The starting design is a 115-residue nanobody directed at the carrier domain of the nonribosomal peptide synthetase easA from Emericella nidulans. Modelling finds no dependable placement for it on the target. All structures and outcomes described here come from computation, and none has been measured in the laboratory.

Target sequence: TNNEVVEKDIREICAEVLRRPVGKIKLDKSFIAQGGDSLLAIKLMARCGEAGYTITINDMLQATSIRELCQSVKLAE

Starting nanobody: EVQLVESGGGLVQTGDSLRLSCAASGSSSSFDSVAWFRQAPGKQRELVARVRRSGSIIYADFAKVRFTISRDTAKQTVYLQMSSLRPEDTAVYYCAVFRRNAAYWGQGTQVTVSS

The two are predicted to dock like this:
Amino acid sequence: TNNEVVEKDIREICAEVLRRPVGKIKLDKSFIAQGGDSLLAIKLMARCGEAGYTITINDMLQATSIRELCQSVKLAE
Amino acid sequence: EVQLVESGGGLVQTGDSLRLSCAASGSSSSFDSVAWFRQAPGKQRELVARVRRSGSIIYADFAKVRFTISRDTAKQTVYLQMSSLRPEDTAVYYCAVFRRNAAYWGQGTQVTVSS
Repeated sequence: TNNEVVEKDIREICAEVLRRPVGKIKLDKSFIAQGGDSLLAIKLMARCGEAGYTITINDMLQATSIRELCQSVKLAE
Repeated sequence: EVQLVESGGGLVQTGDSLRLSCAASGSSSSFDSVAWFRQAPGKQRELVARVRRSGSIIYADFAKVRFTISRDTAKQTVYLQMSSLRPEDTAVYYCAVFRRNAAYWGQGTQVTVSS
């Protein structure tokens, strides 16, 4: 259940960064596969930080999907 | 520096309602998001609801029918209206505000729901 709400939150942030409707963001695809690039990845990290989520560049490069990326997210302390 | 004060917790019966309040003071800067979390004994702290600066709201699945997050920007206060409370809602409820990777947490307010 915690993972599900994190997925919803991150999906919305991805949509904002990619400038797409949230319904067009697929959880089973990576950020890069959906139009992200290195500059947008840095923006995604920053926006996630504003929501209290910590994500690293390595996490983003290694994740094969948004769902997988969400598994590596940590809550800011 | 930011200070958060939660209030409104207490002991209630199954089926009751409670309204939690979180008042923020200190910094005049707006926050990127404001959220309620809860933590039951022996469990991880879990998100209940978040409202972001954009106005978008996210609820945990257990909360999305029974709980409502709202805010009064003039009073810098955020609320959690809880209805149809169940024993499994028993937890310490925390208000949190976020900026970038910084988090500010209140001390929490206990909610106990008896059978």

Each chain is numbered sequentially, without an antibody numbering scheme, and residues belong to the binder unless assigned to the target. Each step mutates the incumbent, the best design up to that point.

## Step 1: Ile58Leu

Per the model, binding after Ile58Leu moves neither up nor down. This CDR2 mutation shifts the branch point of a hydrophobic side chain without changing its size. Neither design docks reliably, so there are no contacts to compare, and the starting design remains the incumbent.

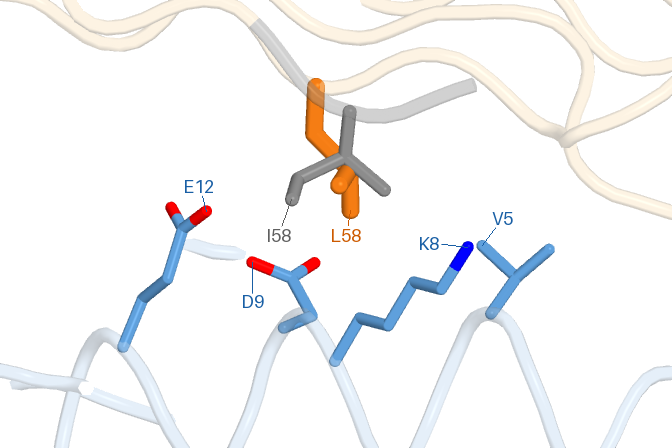
Ile58Leu is shown with target Val5, Lys8, Asp9 and Glu12, with the old side chain gray, the new one orange and target residues blue. Only one of the repeated predictions is pictured each time, with dashes for its possible hydrogen bonds; only those that persist from model to model count as bonds in the text.

## Step 2: Ser33His and Phe98Tyr

As a result of Ser33His in CDR1 and Phe98Tyr in CDR3, predicted affinity falls. Both mutations add bulk and polar atoms, but no settled pose explains the loss and neither can be blamed alone. The pair is discarded.

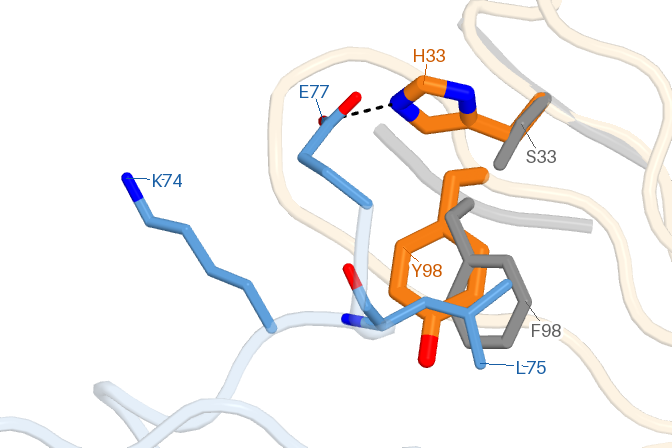
Ser33His and Phe98Tyr are shown in an overlay with target Lys74, Leu75 and Glu77.

## Step 3: Arg52Lys

Consider Arg52Lys in CDR2: relative to the incumbent, computed affinity is lowered. Lysine keeps the charge but lacks arginine's broad hydrogen-bonding guanidinium group. That difference may matter, although no reliable contacts are available to support the idea. Arg52 stays.

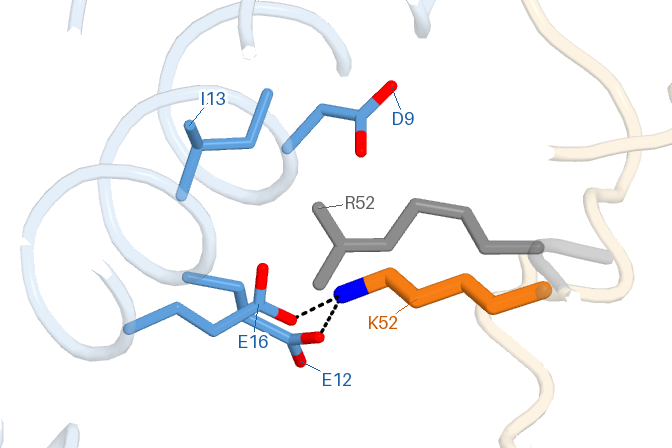
Arg52Lys is shown with target Asp9, Glu12, Ile13 and Glu16.

## Step 4: Ser33Gly, Arg50Ile and Phe98Trp

The model indicates that Ser33Gly, Arg50Ile and Phe98Trp together weaken the interface. They remove a hydroxyl from CDR1 and a charge from CDR2, and enlarge a ring in CDR3. Placement remains uncertain, the cause is unresolved, and none is retained.

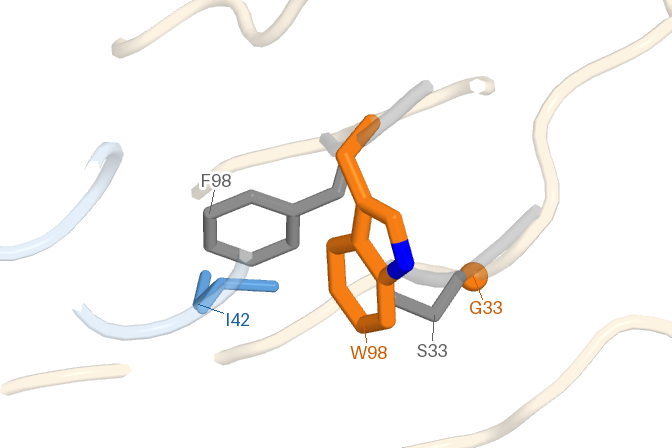
Ser33Gly and Phe98Trp are shown in an overlay with target Ile42.

## Step 5: Ser54Asn

After Ser54Asn in CDR2, modelled binding moves upward. The nanobody now takes a defined position, in which Asn54 only grazes target Glu16. An amide offers more hydrogen-bonding options than a hydroxyl, but so faint a contact does not explain the gain. This variant becomes the incumbent.

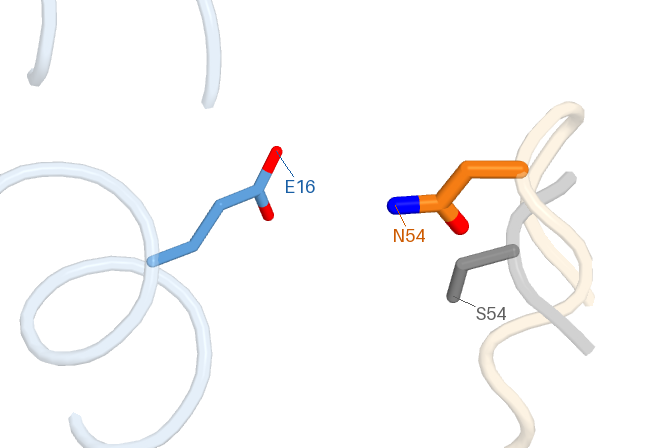
Ser54Asn is shown with target Glu16.

## Step 6: Asp32Lys

With Asp32Lys in CDR1, predicted affinity is neither gained nor lost. Asp32 rests against the like-charged target Glu50, whereas Lys32 has no lasting partner. Arg52 gains a salt bridge to target Glu12, but Ser33 loses its hydrogen bond to the backbone of target Glu50, and Ile58 leaves target Lys8 and Asp9. These effects may cancel, and the incumbent stands.

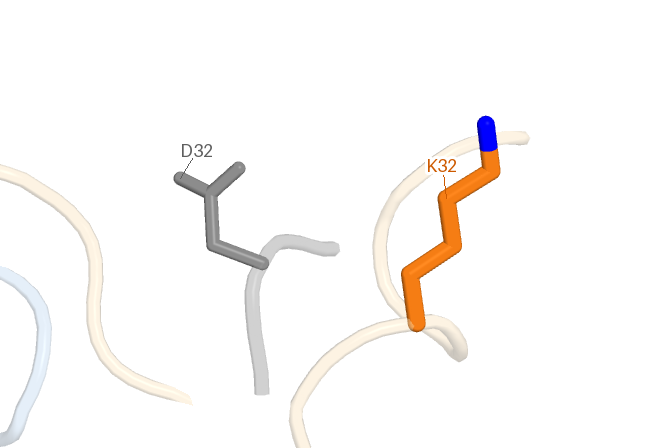
Asp32Lys is shown in an overlay, with no target residue near enough to draw.

## Step 7: Arg53Lys

Consider Arg53Lys, which neither raises nor lowers expected affinity. Neither side chain engages the target steadily from this CDR2 position, which plausibly makes the exchange harmless. Arg53 is kept.

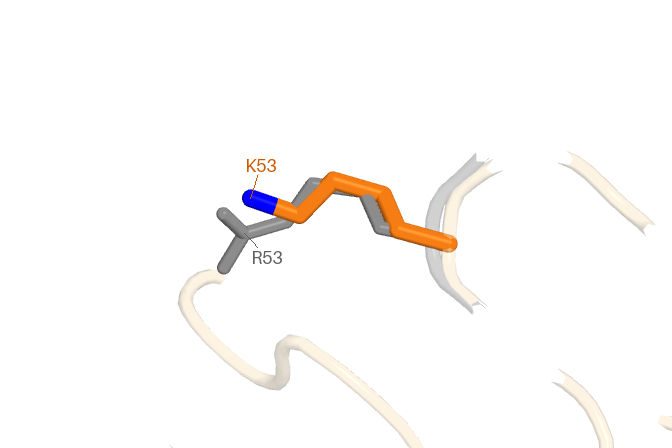
Arg53Lys is shown with no target residue in drawing range.

## Step 8: Asn54Arg

According to the model, Asn54Arg weakens the interface. The light touch on target Glu16 gives way to contact with target Arg47, bringing positive charges together. Arg50 gains a hydrogen bond to target Tyr53, while Ile58 parts from target Lys8 and Phe98 from target Ala76. Repulsion and lost packing are likely causes, and Asn54 remains.

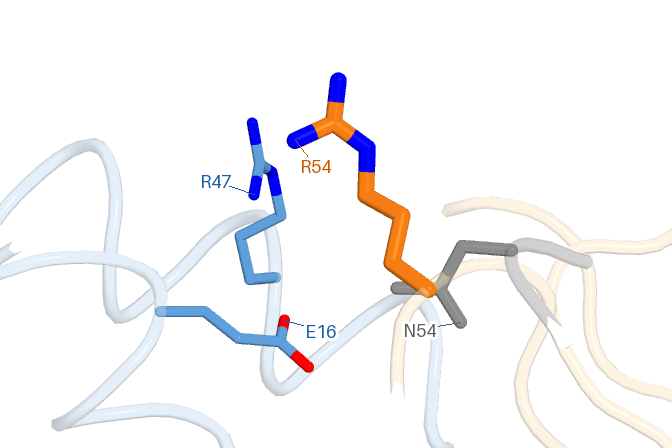
Asn54Arg is shown with target Glu16 and Arg47.

## Step 9: Asp32Lys and Arg99Ser

Per the model, binding after Asp32Lys and Arg99Ser moves upward. Lys32 again ends the acidic contact with target Glu50. In CDR3, Arg99 brushes target Gly49, and Ser99 brushes both it and target Glu50. Elsewhere, Arg52 forms a salt bridge to target Asp9 and lies against target Glu12, while Arg53 pairs with target Glu50.

Since Asp32Lys alone is neutral on the same incumbent, Arg99Ser makes the difference, at least alongside Lys32. The smaller residue may let the loops settle against the acidic surface. Both mutations are carried forward.

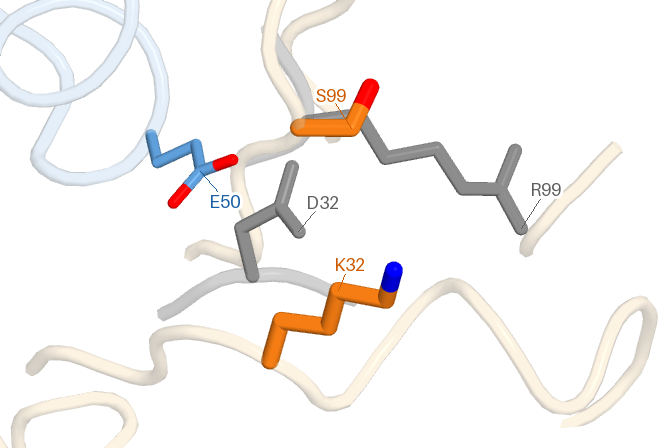
Asp32Lys and Arg99Ser are shown with target Glu50.

## Step 10: Ser33Thr, Arg50Ser and Arg52Ile

As a result of Ser33Thr, Arg50Ser and Arg52Ile, much predicted affinity is lost. In the incumbent, Ser33 skims target Glu50 and Ala51, and both arginines form salt bridges to target Asp9. Arg50 also leans on target Ala51, while Arg52 meets target Glu12 and hydrogen-bonds to the backbone of target Asp9. The variant cannot be placed reliably and is dropped. Removing the charges that face an acidic helix is the probable cause, though this step does not separate the mutations.

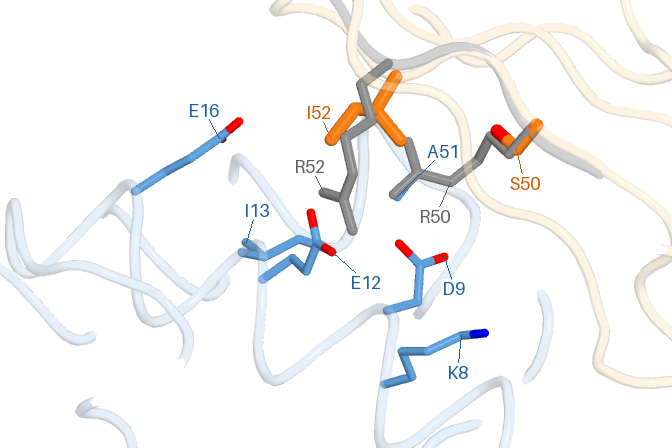
Arg50Ser and Arg52Ile are shown in an overlay with target Lys8, Asp9, Glu12, Ile13, Glu16 and Ala51.

## Step 11: Ile58Arg and Phe98Tyr

Consider Ile58Arg with Phe98Tyr: computed affinity is sharply lowered. Ile58 lies against target Lys8 and Asp9, and Phe98 against target Glu50, Ala51, Gly52 and Ala76, but the variant has no settled pose. Arginine might repel target Lys8, or the tyrosine hydroxyl might be hard to bury. Neither idea is tested alone, and the incumbent holds.

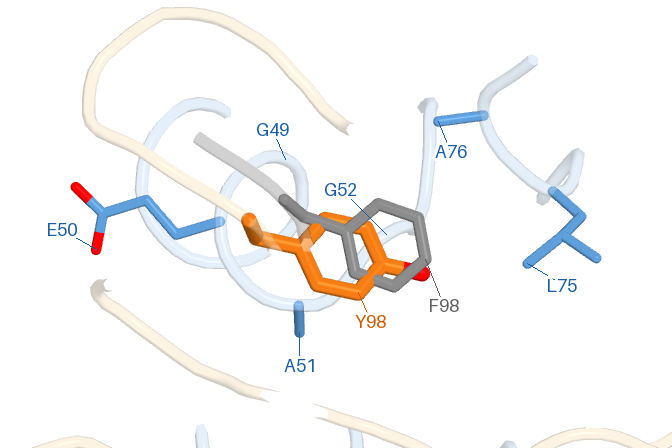
Phe98Tyr is shown in an overlay with target Gly49 to Gly52, Leu75 and Ala76.

## Step 12: Ser33Thr

The model finds that Ser33Thr weakens the interface. Where serine makes only glancing contact, threonine hydrogen-bonds to the backbone of target Glu50 and presses on target Ala51. Arg50 and Ser56 also gain polar contacts with target Glu12. However, Arg50 leaves target Ala51, and Arg52 loses its salt bridge to target Asp9 and its packing against target Glu12, approaching the like-charged target Arg47. The disturbance to CDR2 seems to outweigh the gains, and the variant is set aside.

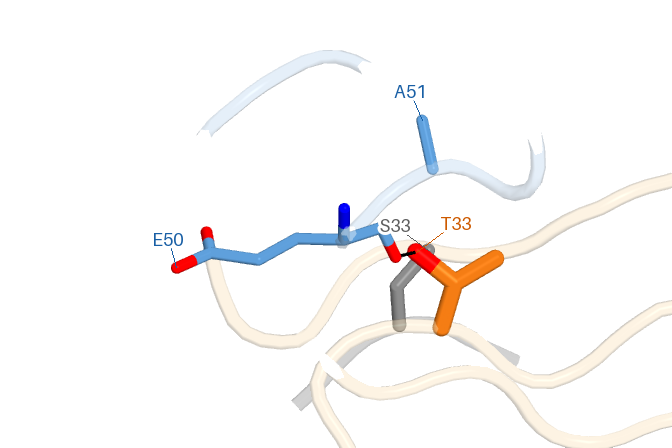
Ser33Thr is shown with target Glu50 and Ala51.

## Step 13: Ser33Thr, Val34Glu and Ile58Leu

After Ser33Thr, Val34Glu and Ile58Leu, modelled binding rises. Thr33 again bonds to the backbone of target Glu50, while its CDR1 neighbour at position 34 has no steady target contact before or after. Leu58 keeps the packing against target Lys8 and Asp9 and adds the hydrophobic target Val5.

Arg50 trades packing on target Ala51 for a salt bridge to target Glu12, against which Arg52 no longer rests. Arg100 meets target Glu50 as Arg53 releases it, and Lys64 nears the like-charged target Lys8. Ser33Thr alone is unfavorable, Ile58Leu is neutral in the starting design, and Val34Glu is untested alone, so the credit belongs to the set. All three enter the incumbent.

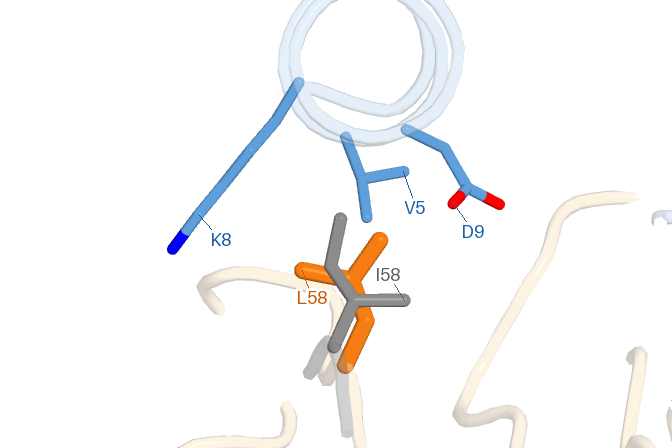
Ile58Leu is shown with target Val5, Lys8 and Asp9.

## Step 14: Ser28Leu

As a result of Ser28Leu in CDR1, predicted affinity is gained. Neither residue holds a contact with the target. Lys64 moves away from target Lys8, perhaps easing repulsion, but the contacts offer no direct explanation. Leu28 is adopted.

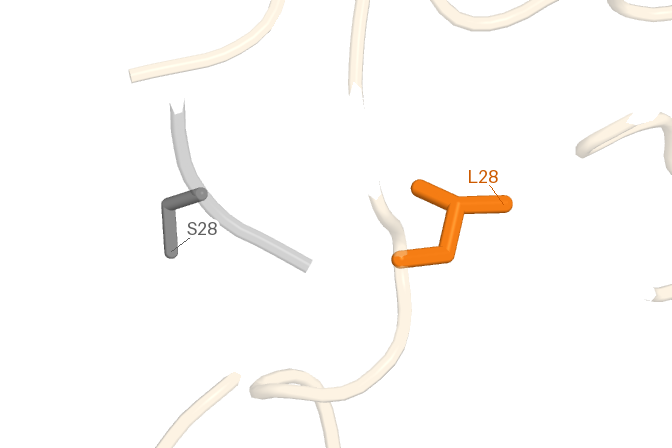
Ser28Leu is shown in an overlay, with no target residue near enough to draw.

## Step 15: Ser99Lys

Consider Ser99Lys: relative to the incumbent, expected affinity is raised. Lysine, like serine, only brushes target Gly49 and Glu50, and Lys64 returns to the vicinity of target Lys8. Attraction to the acidic surface may help, but charge alone cannot be the reason, because replacing arginine here with serine was favorable earlier. Lys99 is carried forward with its benefit unexplained.

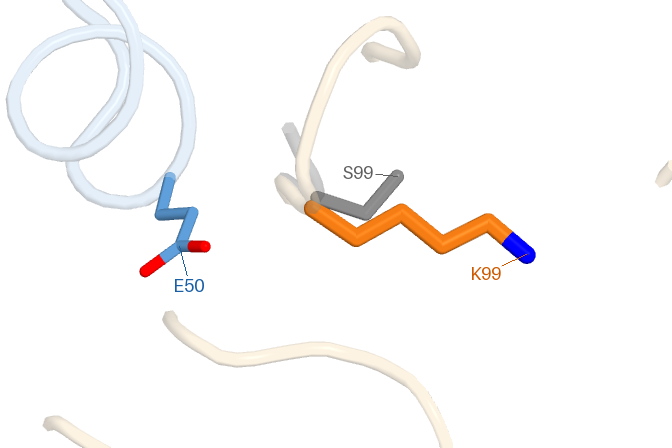
Ser99Lys is shown with target Glu50.

## Step 16: Phe98Arg

The model indicates that Phe98Arg greatly weakens the interface. The phenyl ring covers target Ala51, Gly52 and Ala76, and with arginine no dependable pose remains. This patch of small nonpolar residues probably suits a flat hydrophobic ring and offers little to a buried charge. Phe98 stays.

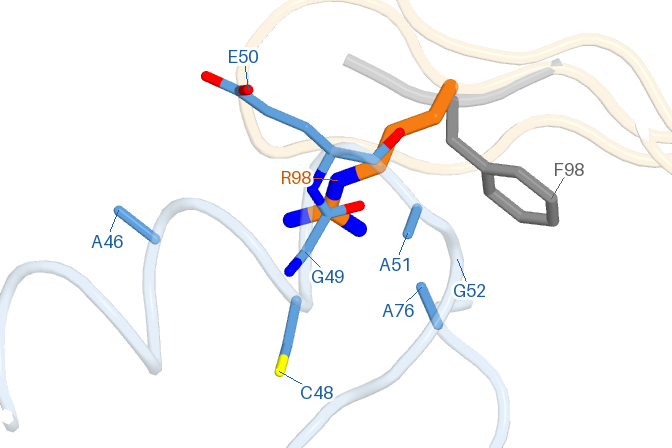
Phe98Arg is shown in an overlay with target Ala46, Cys48 to Gly52, and Ala76.

## Step 17: Thr33His

Per the model, binding after Thr33His moves steeply downward. Thr33 hydrogen-bonds to the backbone of target Glu50, whereas the histidine variant fails to dock consistently. An imidazole ring is probably too bulky so close to the target's main chain. Thr33 is retained.

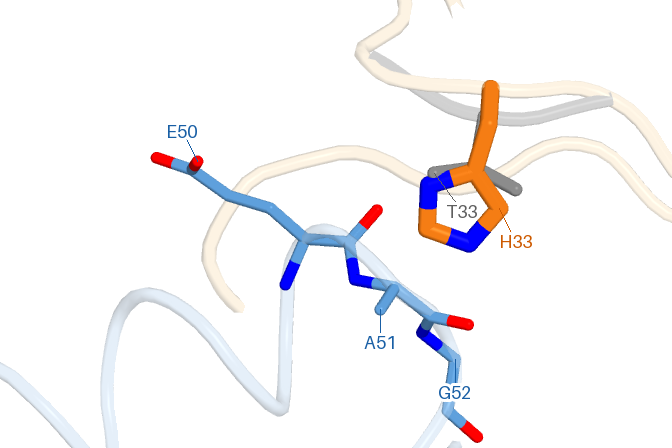
Thr33His is shown in an overlay with target Glu50, Ala51 and Gly52.

## Step 18: Phe98Leu and Arg100Val

With Phe98Leu and Arg100Val, both in CDR3, predicted affinity drops heavily. The pair removes the ring covering target Ala51, Gly52 and Ala76, along with an arginine that lies against target Ala46 and forms a salt bridge to target Glu50, albeit near target Arg47. Either loss could explain why the variant has no reliable placement, and it is rejected.

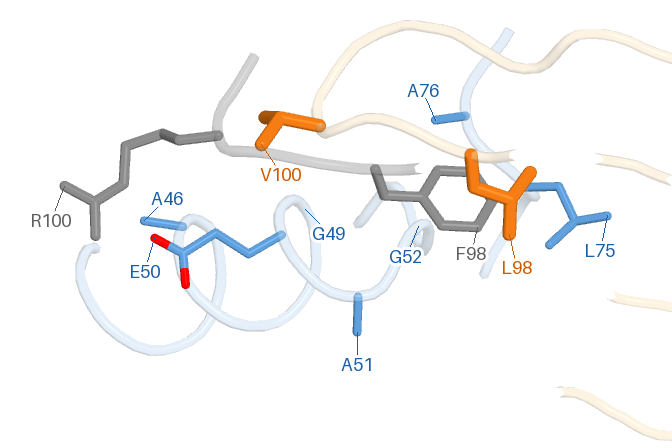
Phe98Leu and Arg100Val are shown with target Ala46, Gly49 to Gly52, Leu75 and Ala76.

## The resulting design and the target's preferences

The best design is the incumbent from step 15, which is predicted to bind far better than the start. Its net mutations are Ser28Leu, Asp32Lys, Ser33Thr, Val34Glu, Ser54Asn, Ile58Leu and Arg99Lys.

Final nanobody: EVQLVESGGGLVQTGDSLRLSCAASGSLSSFKTEAWFRQAPGKQRELVARVRRNGSILYADFAKVRFTISRDTAKQTVYLQMSSLRPEDTAVYYCAVFKRNAAYWGQGTQVTVSS

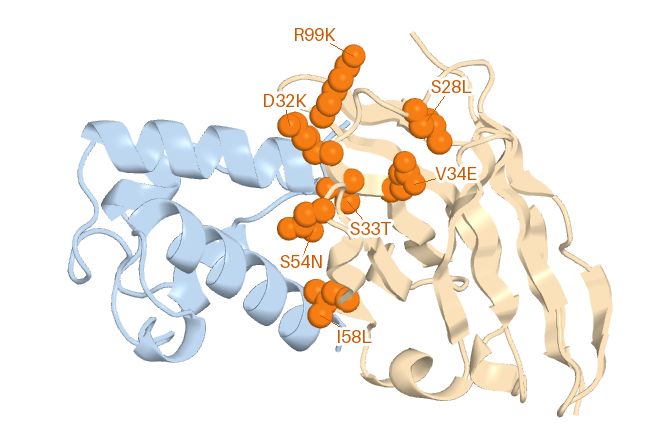
The whole complex is shown with the target pale blue, the binder pale orange and side chains that differ from the start as orange spheres.

The interface is now modelled with confidence and extends into the framework. Phe37, Arg45 and Trp105 gather around target Leu75, Trp105 hydrogen-bonds to the backbone of target Ala76, and Leu47 and Ala60 meet target Val5. These positions were never mutated, so their importance is inferred from structure alone.

The predictions favor arginines at binder positions 50 and 52, where both form salt bridges to target Asp9 and Glu12, and Arg52 also reaches target Glu16. They favor an aliphatic residue at position 58 beside target Val5, and phenylalanine at position 98 over target Ala51, Gly52 and Ala76. Around target Glu50, the preferred arrangement has Lys32 packing against it, Arg100 pairing with its charge, and a small hydroxyl-bearing residue at position 33 near its backbone, with threonine favored only in the company of Glu34 and Leu58. Leu28, Asn54 and Lys99 improve predicted binding despite little or no direct contact.

The predictions argue against a bulky ring at position 33, arginine at position 54 near target Arg47, and stripping the CDR2 arginines from the acidic helix. Replacing Phe98 is also disfavored, since every variant that does so fares worse, although only arginine is tested there alone.